# Antibody variants against an Anoxybacillus DUF1659 protein

The target was a DUF1659 domain-containing protein from Anoxybacillus.

Target sequence: MIQRSQLRLTFEVGVTETGKPMYKNKTYVIKPNATESSLVSVAQALASLQSAPLVHVYRTDVHVLGE

Starting antibody Fv, with heavy (HC) and light (LC) chains each numbered sequentially: VH: QVQLQESGPGLVKPSQTLSLTCSFSGFSLSTGATRVGWIRQPSGKGLEWLAHISARGAIYYNPSLKSRLTISKDTSKNQVSLKITSVTAADTAVYFCARGGNKGYAFSSWGQGTLVTVSS VL: DIQMTQSTSSLSASVGDRVTITCRASQSIFFQLNWYQQKPGKAVKLLIYWGSSLESGVPSRFSGSGSGTDYTLTISSLQQEDFATYFCQQYWGGIYTFGQGTKLEIK

This is the structural model for those sequences.
């Protein structure tokens, strides 16, 4: 059973002196039963509101075992 | 409208450096979430991504080829360049440049490609 | 690195058929998968991005679906102009990886 779920978005926000990318994560608490398609739609909408490119989308679920 | 065009030497001798230029119009590589990348395709084979550069100047290389690749941009000329050092017959391919944005980090617009043959 | 596998290298079909093309990732990719169409002598065309979103100007007979590691491109009623090679592609950590391609041929 899932206790807690989060959506994590990773944005490319800058570059180092050598041209390597720098990243920033944004994390949102979500309903455990949120569908992947709804999370993708939300991620695309949030990315459209800013100039930094969205490079990764993750879902993290914390499970309760043995209860 | 977005357009990209590759130019290259056509024929390159083994051990030389292959230089490619992507000239584009209909967008700028100076701000925003835009990127330009290079993808190649040997005859009868699949697509292999080589490198890309973002509007911010972030550079990404295919790890298997990284020591031989150099990508750069000239935003005032709307050009992106790729160099591949020490070429062999395995580098014979059609070379594409392509533009991408925030749509799934996809390449949404591609050039027609330019054939480069490595032959003595 | 994430490997993308298109297990079918060629597929024969007739005009009007429903066709599915599959792509498997070596790990879960959370809908971060795109589909492209390539015809000889033509620029590569983006069809589907983010697993299921249709690119502008792409006919509605194309659709994408899947989850986790397994994704499909479906053409609901095959047209003469749909005979081409189809590639899946994903992006992870600055690296693009393409599947090997599936060539769709006239039966």
């Amino acid at each position: 059973m899932i206790q807690r779920s989060q959506l994590r978005l990773t944005f490319e926000v800058g570059v180092t002196e050598t041209g390597k990318p720098m990243y920033k994560n944004k994390t949102y608490v979500i309903k455990p039963n949120a569908t992947e398609s709804s999370l993708v739609s939300v991620a695309q909408a949030l990315a459209s509101l800013q100039s930094a490119p969205l490079v990764h989308v993750y879902r993290t679920d914390v499970h309760v075992l043995g209860e | 409208q977005v357009q990209l065009q590759e130019s290259g030497p056509g024929l390159v001798k083994p051990s030389q450096t292959l230089s490619l230029t992507c000239s584009f119009s209909g967008f700028s590589l100076s701000t925003g979430a835009t990127r330009v990348g290079w993808i190649r395709q040997p005859s009868g084979k699949g697509l292999e991504w080589l490198a890309h550069i973002s509007a911010r100047g972030a550079i990404y290389y295919n790890p298997s080829l990284k020591s031989r690749l150099t990508i750069s941009k000239d935003t005032s000329k709307n050009q992106v360049s790729l160099k591949i050092t020490s070429v062999t017959a395995a580098d014979t391919a059609v070379y594409f440049c392509a533009r991408g944005g925030n749509k799934g980090y996809a390449f949404s617009s591609w050039g027609q490609g330019t054939l480069v043959t490595v032959s003595s | 690195d994430i490997q993308m596998t298109q297990s079918t290298s060629s597929l024969s079909a007739s005009v009007g058929d429903r066709v599915t093309i599959t792509c498997r990732a070596s790990q879960s990719i959370f809908f971060q998968l795109n589909w492209y169409q390539q015809k000889p002598g033509k620029a590569v065309k983006l069809l589907i991005y983010w697993g299921s979103s249709l690119e502008s100007g792409v006919p509605s007979r194309f659709s994408g679906s899947g989850s986790g590691t397994d994704y499909t491109l479906t053409i609901s009623s095959l047209q003469q102009e749909d005979f081409a090679t189809y590639f899946c592609q994903q992006y992870w950590g600055g690296i693009y990886t393409f599947g090997q391609g599936t060539k769709l041929e006239i039966k």

All structures and binding effects described here came from model predictions, and experiments might show something different.

## The heavy chain around target E12, P21 and P53

The first step was HC A58R in CDR-H2, and its predicted effect was strongly negative. The alanine had rested against target P21, whereas the arginine variant could not be placed on the target reliably. A long, charged side chain may not have fitted where a methyl group sufficed. The starting sequence remained the working design.

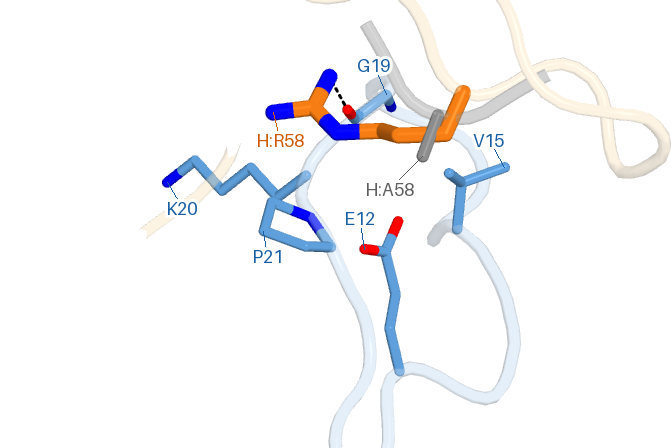
HC A58R near target E12, V15, G19 and P21, with the old side chain in gray, the new one in orange and target residues in blue. Dashes in these pictures mark polar contacts in a single prediction; the text counts only contacts that most of the models share.

Next, HC A33L/Y60S was expected to be a weaker binder and was set aside. HC A33 in CDR-H1 had touched target P53, while HC Y60 in CDR-H2 had hydrogen-bonded to target E12 and Y23 and leaned on P21. No dependable binding mode emerged for the variant. Serine probably lacked the tyrosine's reach, but crowding by the leucine could also have contributed.

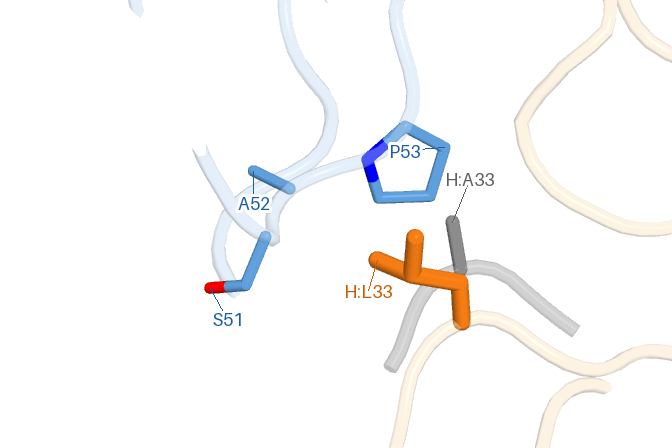
HC A33L beside target S51, A52 and P53.

For HC R56T in CDR-H2, the predicted effect was neutral. The arginine had lain against target V13 and A52; threonine instead hydrogen-bonded to E12 and touched G14. Elsewhere, HC N102 gained a hydrogen bond to the target A47 backbone, and HC I59 lost its backbone bond to target G19. The exchanges apparently balanced, and arginine stayed.

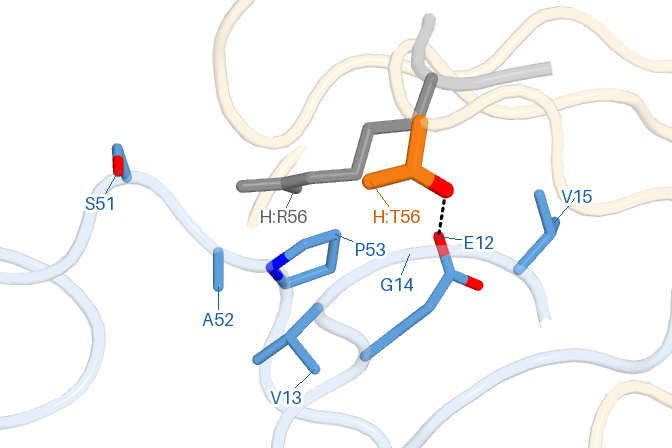
HC R56T with target E12, V13, G14 and A52.

HC S54H, in the same loop, had a negative predicted effect and was dropped. The serine had hydrogen-bonded to target E12. An imidazole may have been too bulky to take the hydroxyl's place, although the modelled complex was too uncertain to show this.

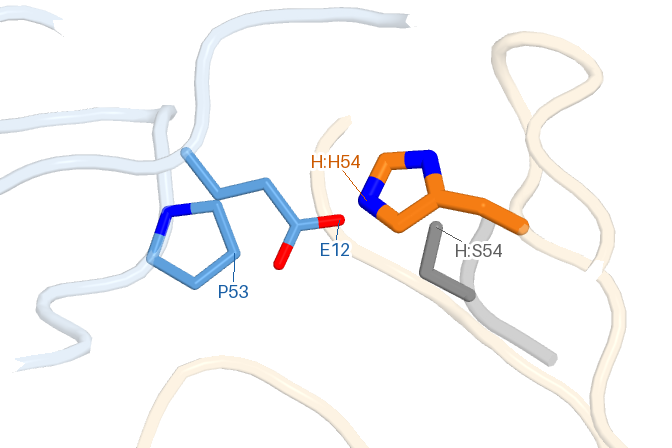
HC S54H near target E12 and P53.

## The CDR3 loops along target L54 to H56

LC Y91S in CDR-L3 was expected to be a stronger binder, and it became the working design. The tyrosine had contacted target V55, yet serine made no lasting contact of its own. Around it, LC F30 reached target V40 in place of E36, LC F31 gained target A43, and HC Y60 packed against target E12, while HC A33 and HC S54 lost their contacts. Removing the ring may have let the antibody settle more comfortably against the target's helix.

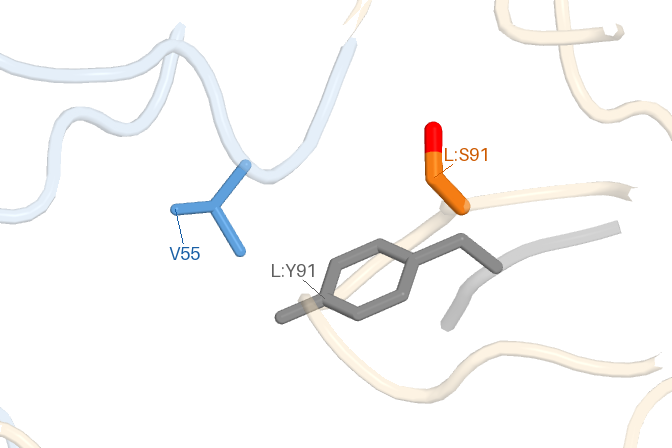
LC Y91S next to target V55.

With HC Y105N/LC G93E, the predicted effect was positive, and both mutations were carried forward. In CDR-H3, the tyrosine, which by then lay against target P53, gave way to an asparagine that hydrogen-bonded to the L54 backbone. In CDR-L3, glutamate traded the glycine's backbone bond with target V55 for packing against H56. HC A33 and HC S54 also recovered their contacts with target P53 and E12, respectively. This step alone could not apportion the gain.

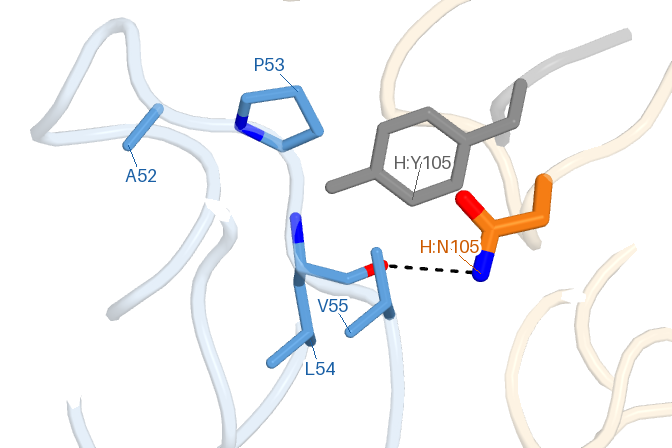
HC Y105N with target P53, L54 and V55.

The reversal HC N105Y, with LC E93 still in place, gave a negative predicted effect. The ring lay against target L54 and V55, but the hydrogen bond to the L54 backbone was gone, as was one from LC Q32 to the target V57 backbone. This comparison isolated HC position 105 and suggested that a short amide able to satisfy exposed backbone suited it better than an aromatic ring. Asparagine was retained.

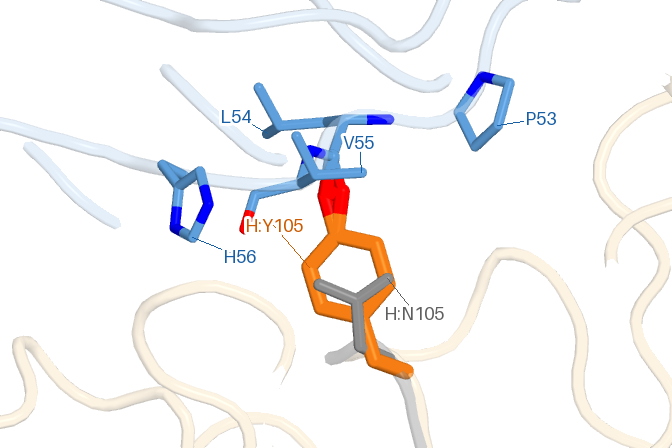
HC N105Y alongside target P53, L54, V55 and H56.

## The target strands at E12 to V15 and V55 to Y58

HC R56S/LC W92A was expected to bind more weakly and was not kept. The arginine had packed against target V13 and hydrogen-bonded to its backbone; serine bonded to E12 instead. In CDR-L3, the tryptophan had covered target H56 and Y58, whereas alanine only grazed H56. Since threonine had been tolerated at HC position 56, the lost aromatic surface seemed the likelier cause, though the pair did not establish that.

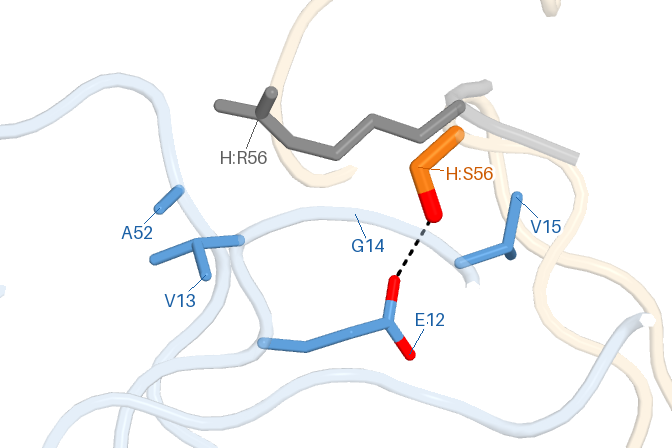
HC R56S near target E12, V13, G14 and A52.

The next step, LC Q32L/E93G, had a positive predicted effect and gave the new working design. In CDR-L1, glutamine had touched target V57 and hydrogen-bonded to its backbone, while leucine made a nonpolar contact with L54. The restored LC G93 gave up packing on target H56 and regained the backbone-to-backbone bond with V55. Further away, HC Y60 bonded to target Y23 again and HC N102 to the target Q50 backbone, although HC S54 let go of target E12. Hydrophobic packing, backbone pairing or both could have accounted for the gain.

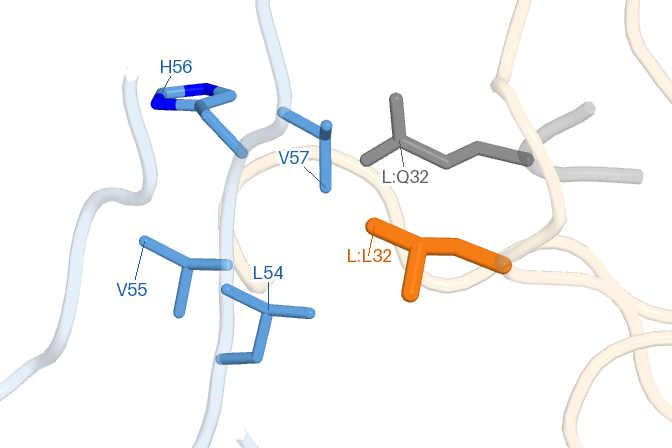
LC Q32L with target L54, V55, H56 and V57.

HC R56S/LC W92A was then repeated on this background, where its predicted effect was strongly negative. Here the arginine had formed a salt bridge with target E12, bonded to its backbone and lain along V13 and G14; serine kept only a hydrogen bond to E12 and contact with G14. The tryptophan had spanned target H56, V57 and Y58, while alanine merely brushed V55 and H56. Both original residues had been more engaged this time, which may explain the steeper cost, and both stayed.

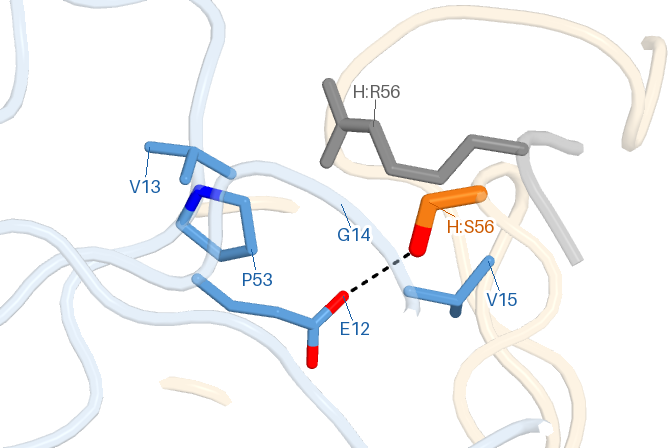
HC R56S beside target E12, V13, G14 and P53.

HC A58H was expected to be a much weaker binder and was discarded. Histidine lay against target G14 and V15 instead of P21, while HC R56 lost target G14 and HC A33 lost target P53. Together with the earlier arginine, this suggested a tight spot where a larger side chain disturbed its neighbours.

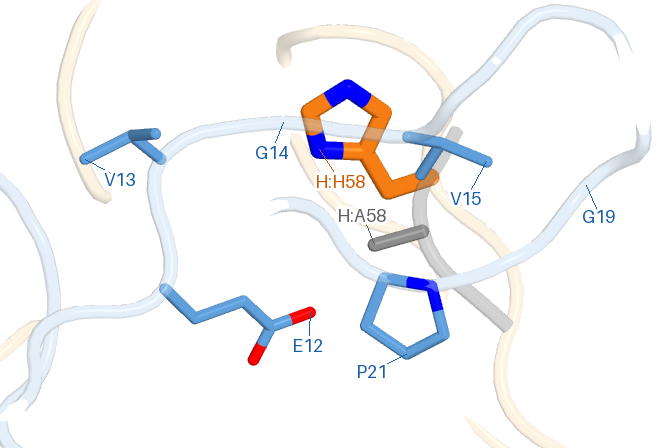
HC A58H among target G14, V15, G19 and P21.

## The light chain over the target's helix and strand

The predicted effect of LC W92Y was strongly negative, so tryptophan remained. Tyrosine still touched target H56 and added a hydrogen bond to the V57 backbone, but it no longer packed against V57 or Y58. Heavy-chain contacts with target P53 and G14 also disappeared. Aromatic character alone seemed insufficient, perhaps because the broader indole was needed to reach along the strand.

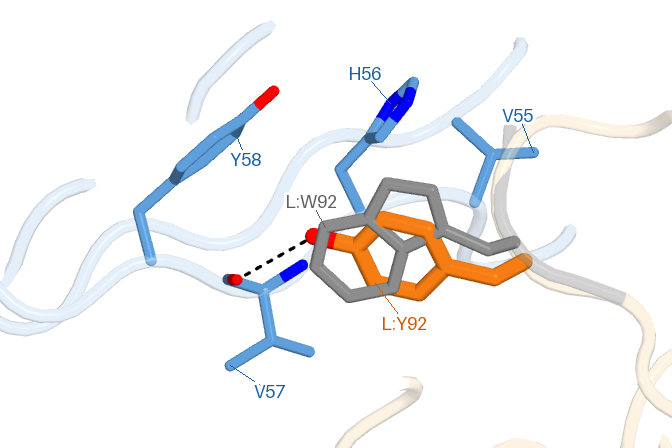
LC W92Y with target H56, V57 and Y58.

LC F30G/G94P was expected to bind far more weakly, and neither mutation was kept. The CDR-L1 phenylalanine had sat on a hydrophobic patch formed by target L39 and V40 in the helix and V57 in the strand, which glycine could not engage. In CDR-L3, LC G94 had only skimmed target V55, and proline did little more at H56. Hydrogen bonds from HC Y60 to target Y23 and HC N102 to target Q50 were also lost. The missing ring was a plausible cause, but so was a loop constrained by proline.

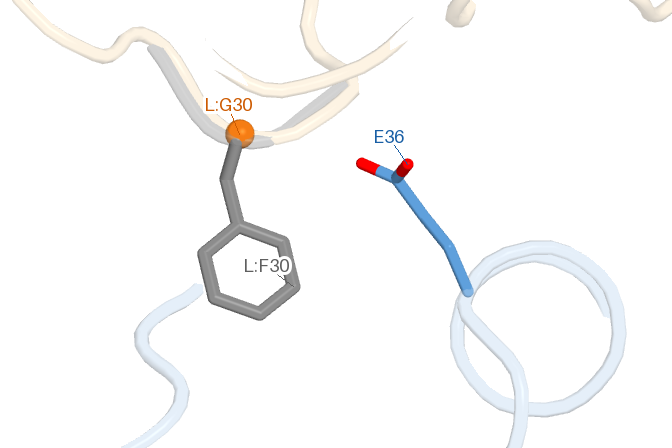
LC F30G near target E36, with the old binder laid onto the new pose.

LC W92G gave a negative predicted effect and was not adopted. Without a side chain, the coverage of target H56 to Y58 shrank to glancing contact with V55 and H56. LC F31 came away from target A43 and Q44, while LC F30 gained target L7 and HC S54 bonded to target E12, hinting at a shift of the whole antibody.

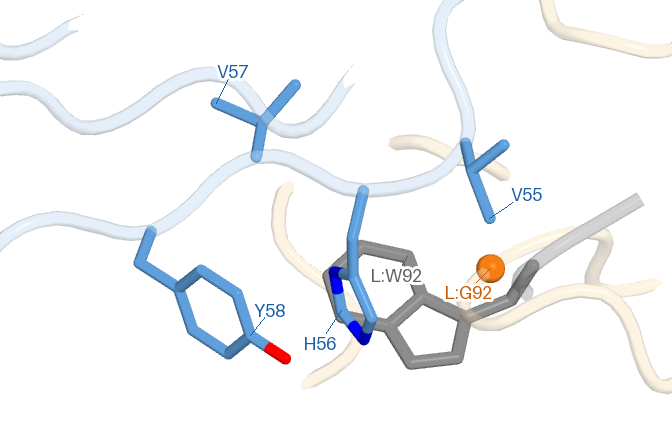
LC W92G beside target V55, H56, V57 and Y58.

With LC W92L, a much weaker binder was expected, and the working design was unchanged. Leucine retained contact with target H56 but not V57 or Y58, and LC F30 lost target L39. Hydrophobicity apparently could not substitute for the indole's flat shape. The contacts did not clearly explain why leucine fared worse than glycine.

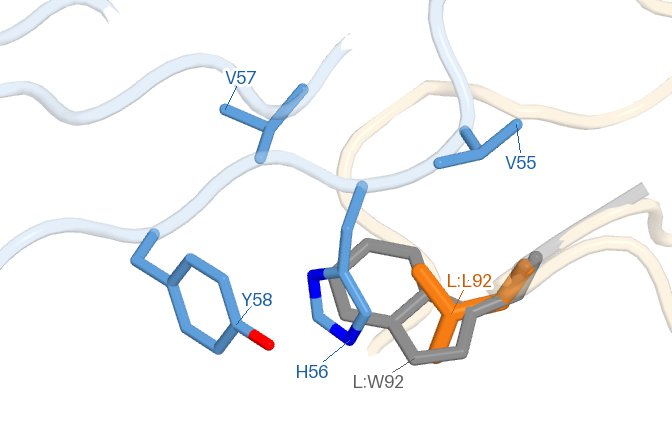
LC W92L near target H56, V57 and Y58.

## Around target S51 to Y58

For HC R56A/G57Y, the predicted effect was about neutral, and the pair was not carried forward. Alanine gave up the salt bridge to target E12 and scarcely reached G14 and V15. Tyrosine, replacing a glycine that had hardly met the target, packed against target E12, V13 and P53. HC A58 gained a backbone hydrogen bond to target E12, while HC Y60 lost target P21 and Y23. The new ring may have made up for the arginine by covering some of the same surface.

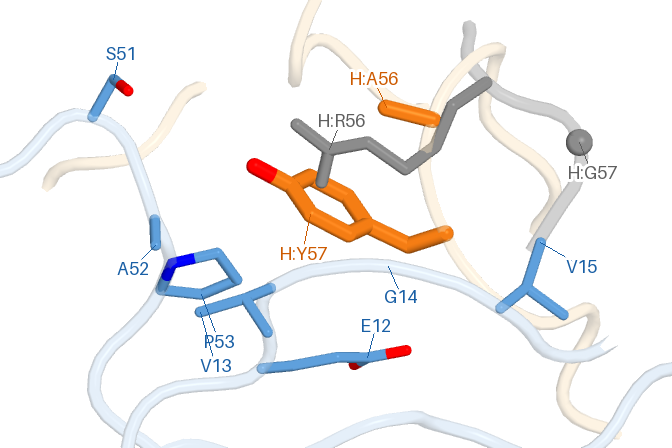
HC R56A/G57Y with target E12, V13, G14 and P53, the old binder laid onto the new pose.

HC A33Y/I59T was expected to bind about as well as the working design, which was retained. Tyrosine extended the alanine's contact with target P53 to S51 and A52. Threonine kept the isoleucine's backbone pairing with target G19 and added a further hydrogen bond there. The extra contacts brought no evident benefit, possibly because burying polar groups cost as much as they returned.

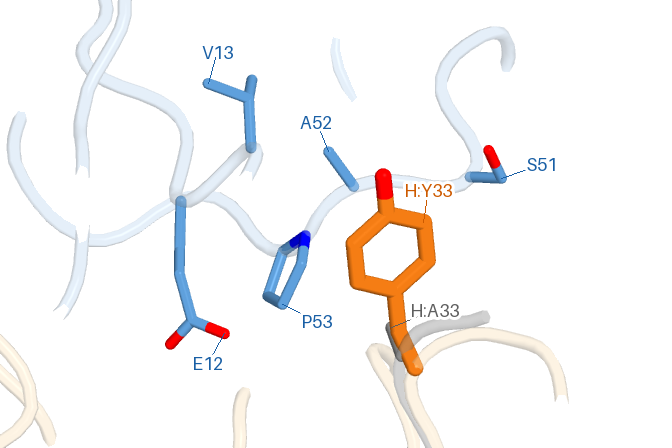
HC A33Y alongside target S51, A52 and P53.

LC W92D had a negative predicted effect and was set aside. Aspartate hydrogen-bonded to target H56 but lost the tryptophan's packing across H56 to Y58. LC F31 lost target Q44 and L54, while HC A33 gained a backbone bond with target S51. As with glycine, HC S54 and HC A58 picked up target E12. That might have softened the loss, although the same contacts had not rescued HC R56S/LC W92A.

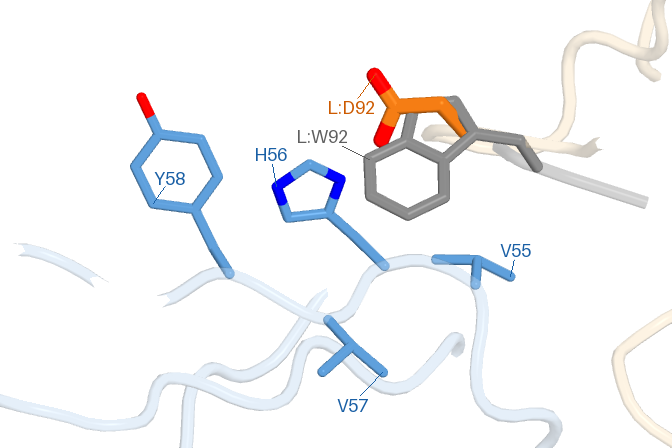
LC W92D with target V55, H56, V57 and Y58.

## The interface as a whole

The best design of the series was the one reached with LC Q32L/E93G. It differed from the start by HC Y105N and LC Q32L/Y91S, since LC position 93 had returned to glycine. It was expected to be a much stronger binder than the starting antibody, and its interface was modelled with moderate confidence.

Final sequence: VH: QVQLQESGPGLVKPSQTLSLTCSFSGFSLSTGATRVGWIRQPSGKGLEWLAHISARGAIYYNPSLKSRLTISKDTSKNQVSLKITSVTAADTAVYFCARGGNKGNAFSSWGQGTLVTVSS VL: DIQMTQSTSSLSASVGDRVTITCRASQSIFFLLNWYQQKPGKAVKLLIYWGSSLESGVPSRFSGSGSGTDYTLTISSLQQEDFATYFCQQSWGGIYTFGQGTKLEIK

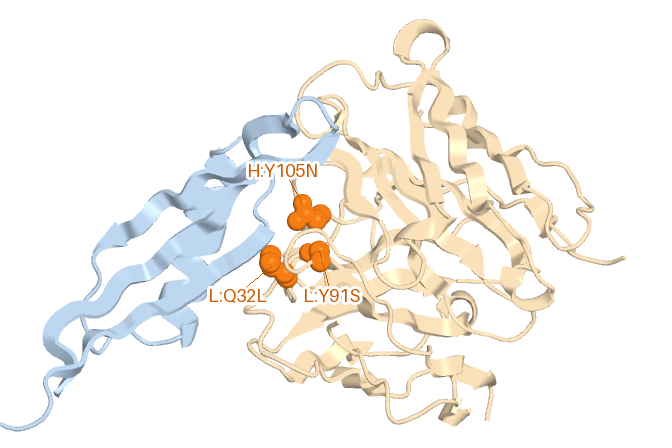
The whole final complex, with the target in pale blue, the binder in pale orange and the side chains that differ from the start as orange spheres.

On the light chain, the predictions favored broad, nonpolar coverage of the target's strand and helix. The clearest preference was for LC W92 across target H56 to Y58, where aromatic, aliphatic, acidic and minimal replacements all fell short. LC F30, F31 and W50 covered the helix in the model, though none was varied alone. Beside them, the predictions preferred a small serine to tyrosine at LC position 91, and favored LC L32 against target L54 in combination with LC G93 paired to the V55 backbone.

On the heavy chain, they favored HC N105, a short polar residue bonded to the target L54 backbone, and small side chains at HC S54 and HC A58. HC Y60 linked target E12, P21 and Y23, while HC position 56 tolerated some change. The changes to avoid were added bulk at HC positions 54 and 58, tyrosine at HC position 105 or LC position 91, any of the tested replacements for LC W92, and the paired mutations that removed LC F30 or HC Y60.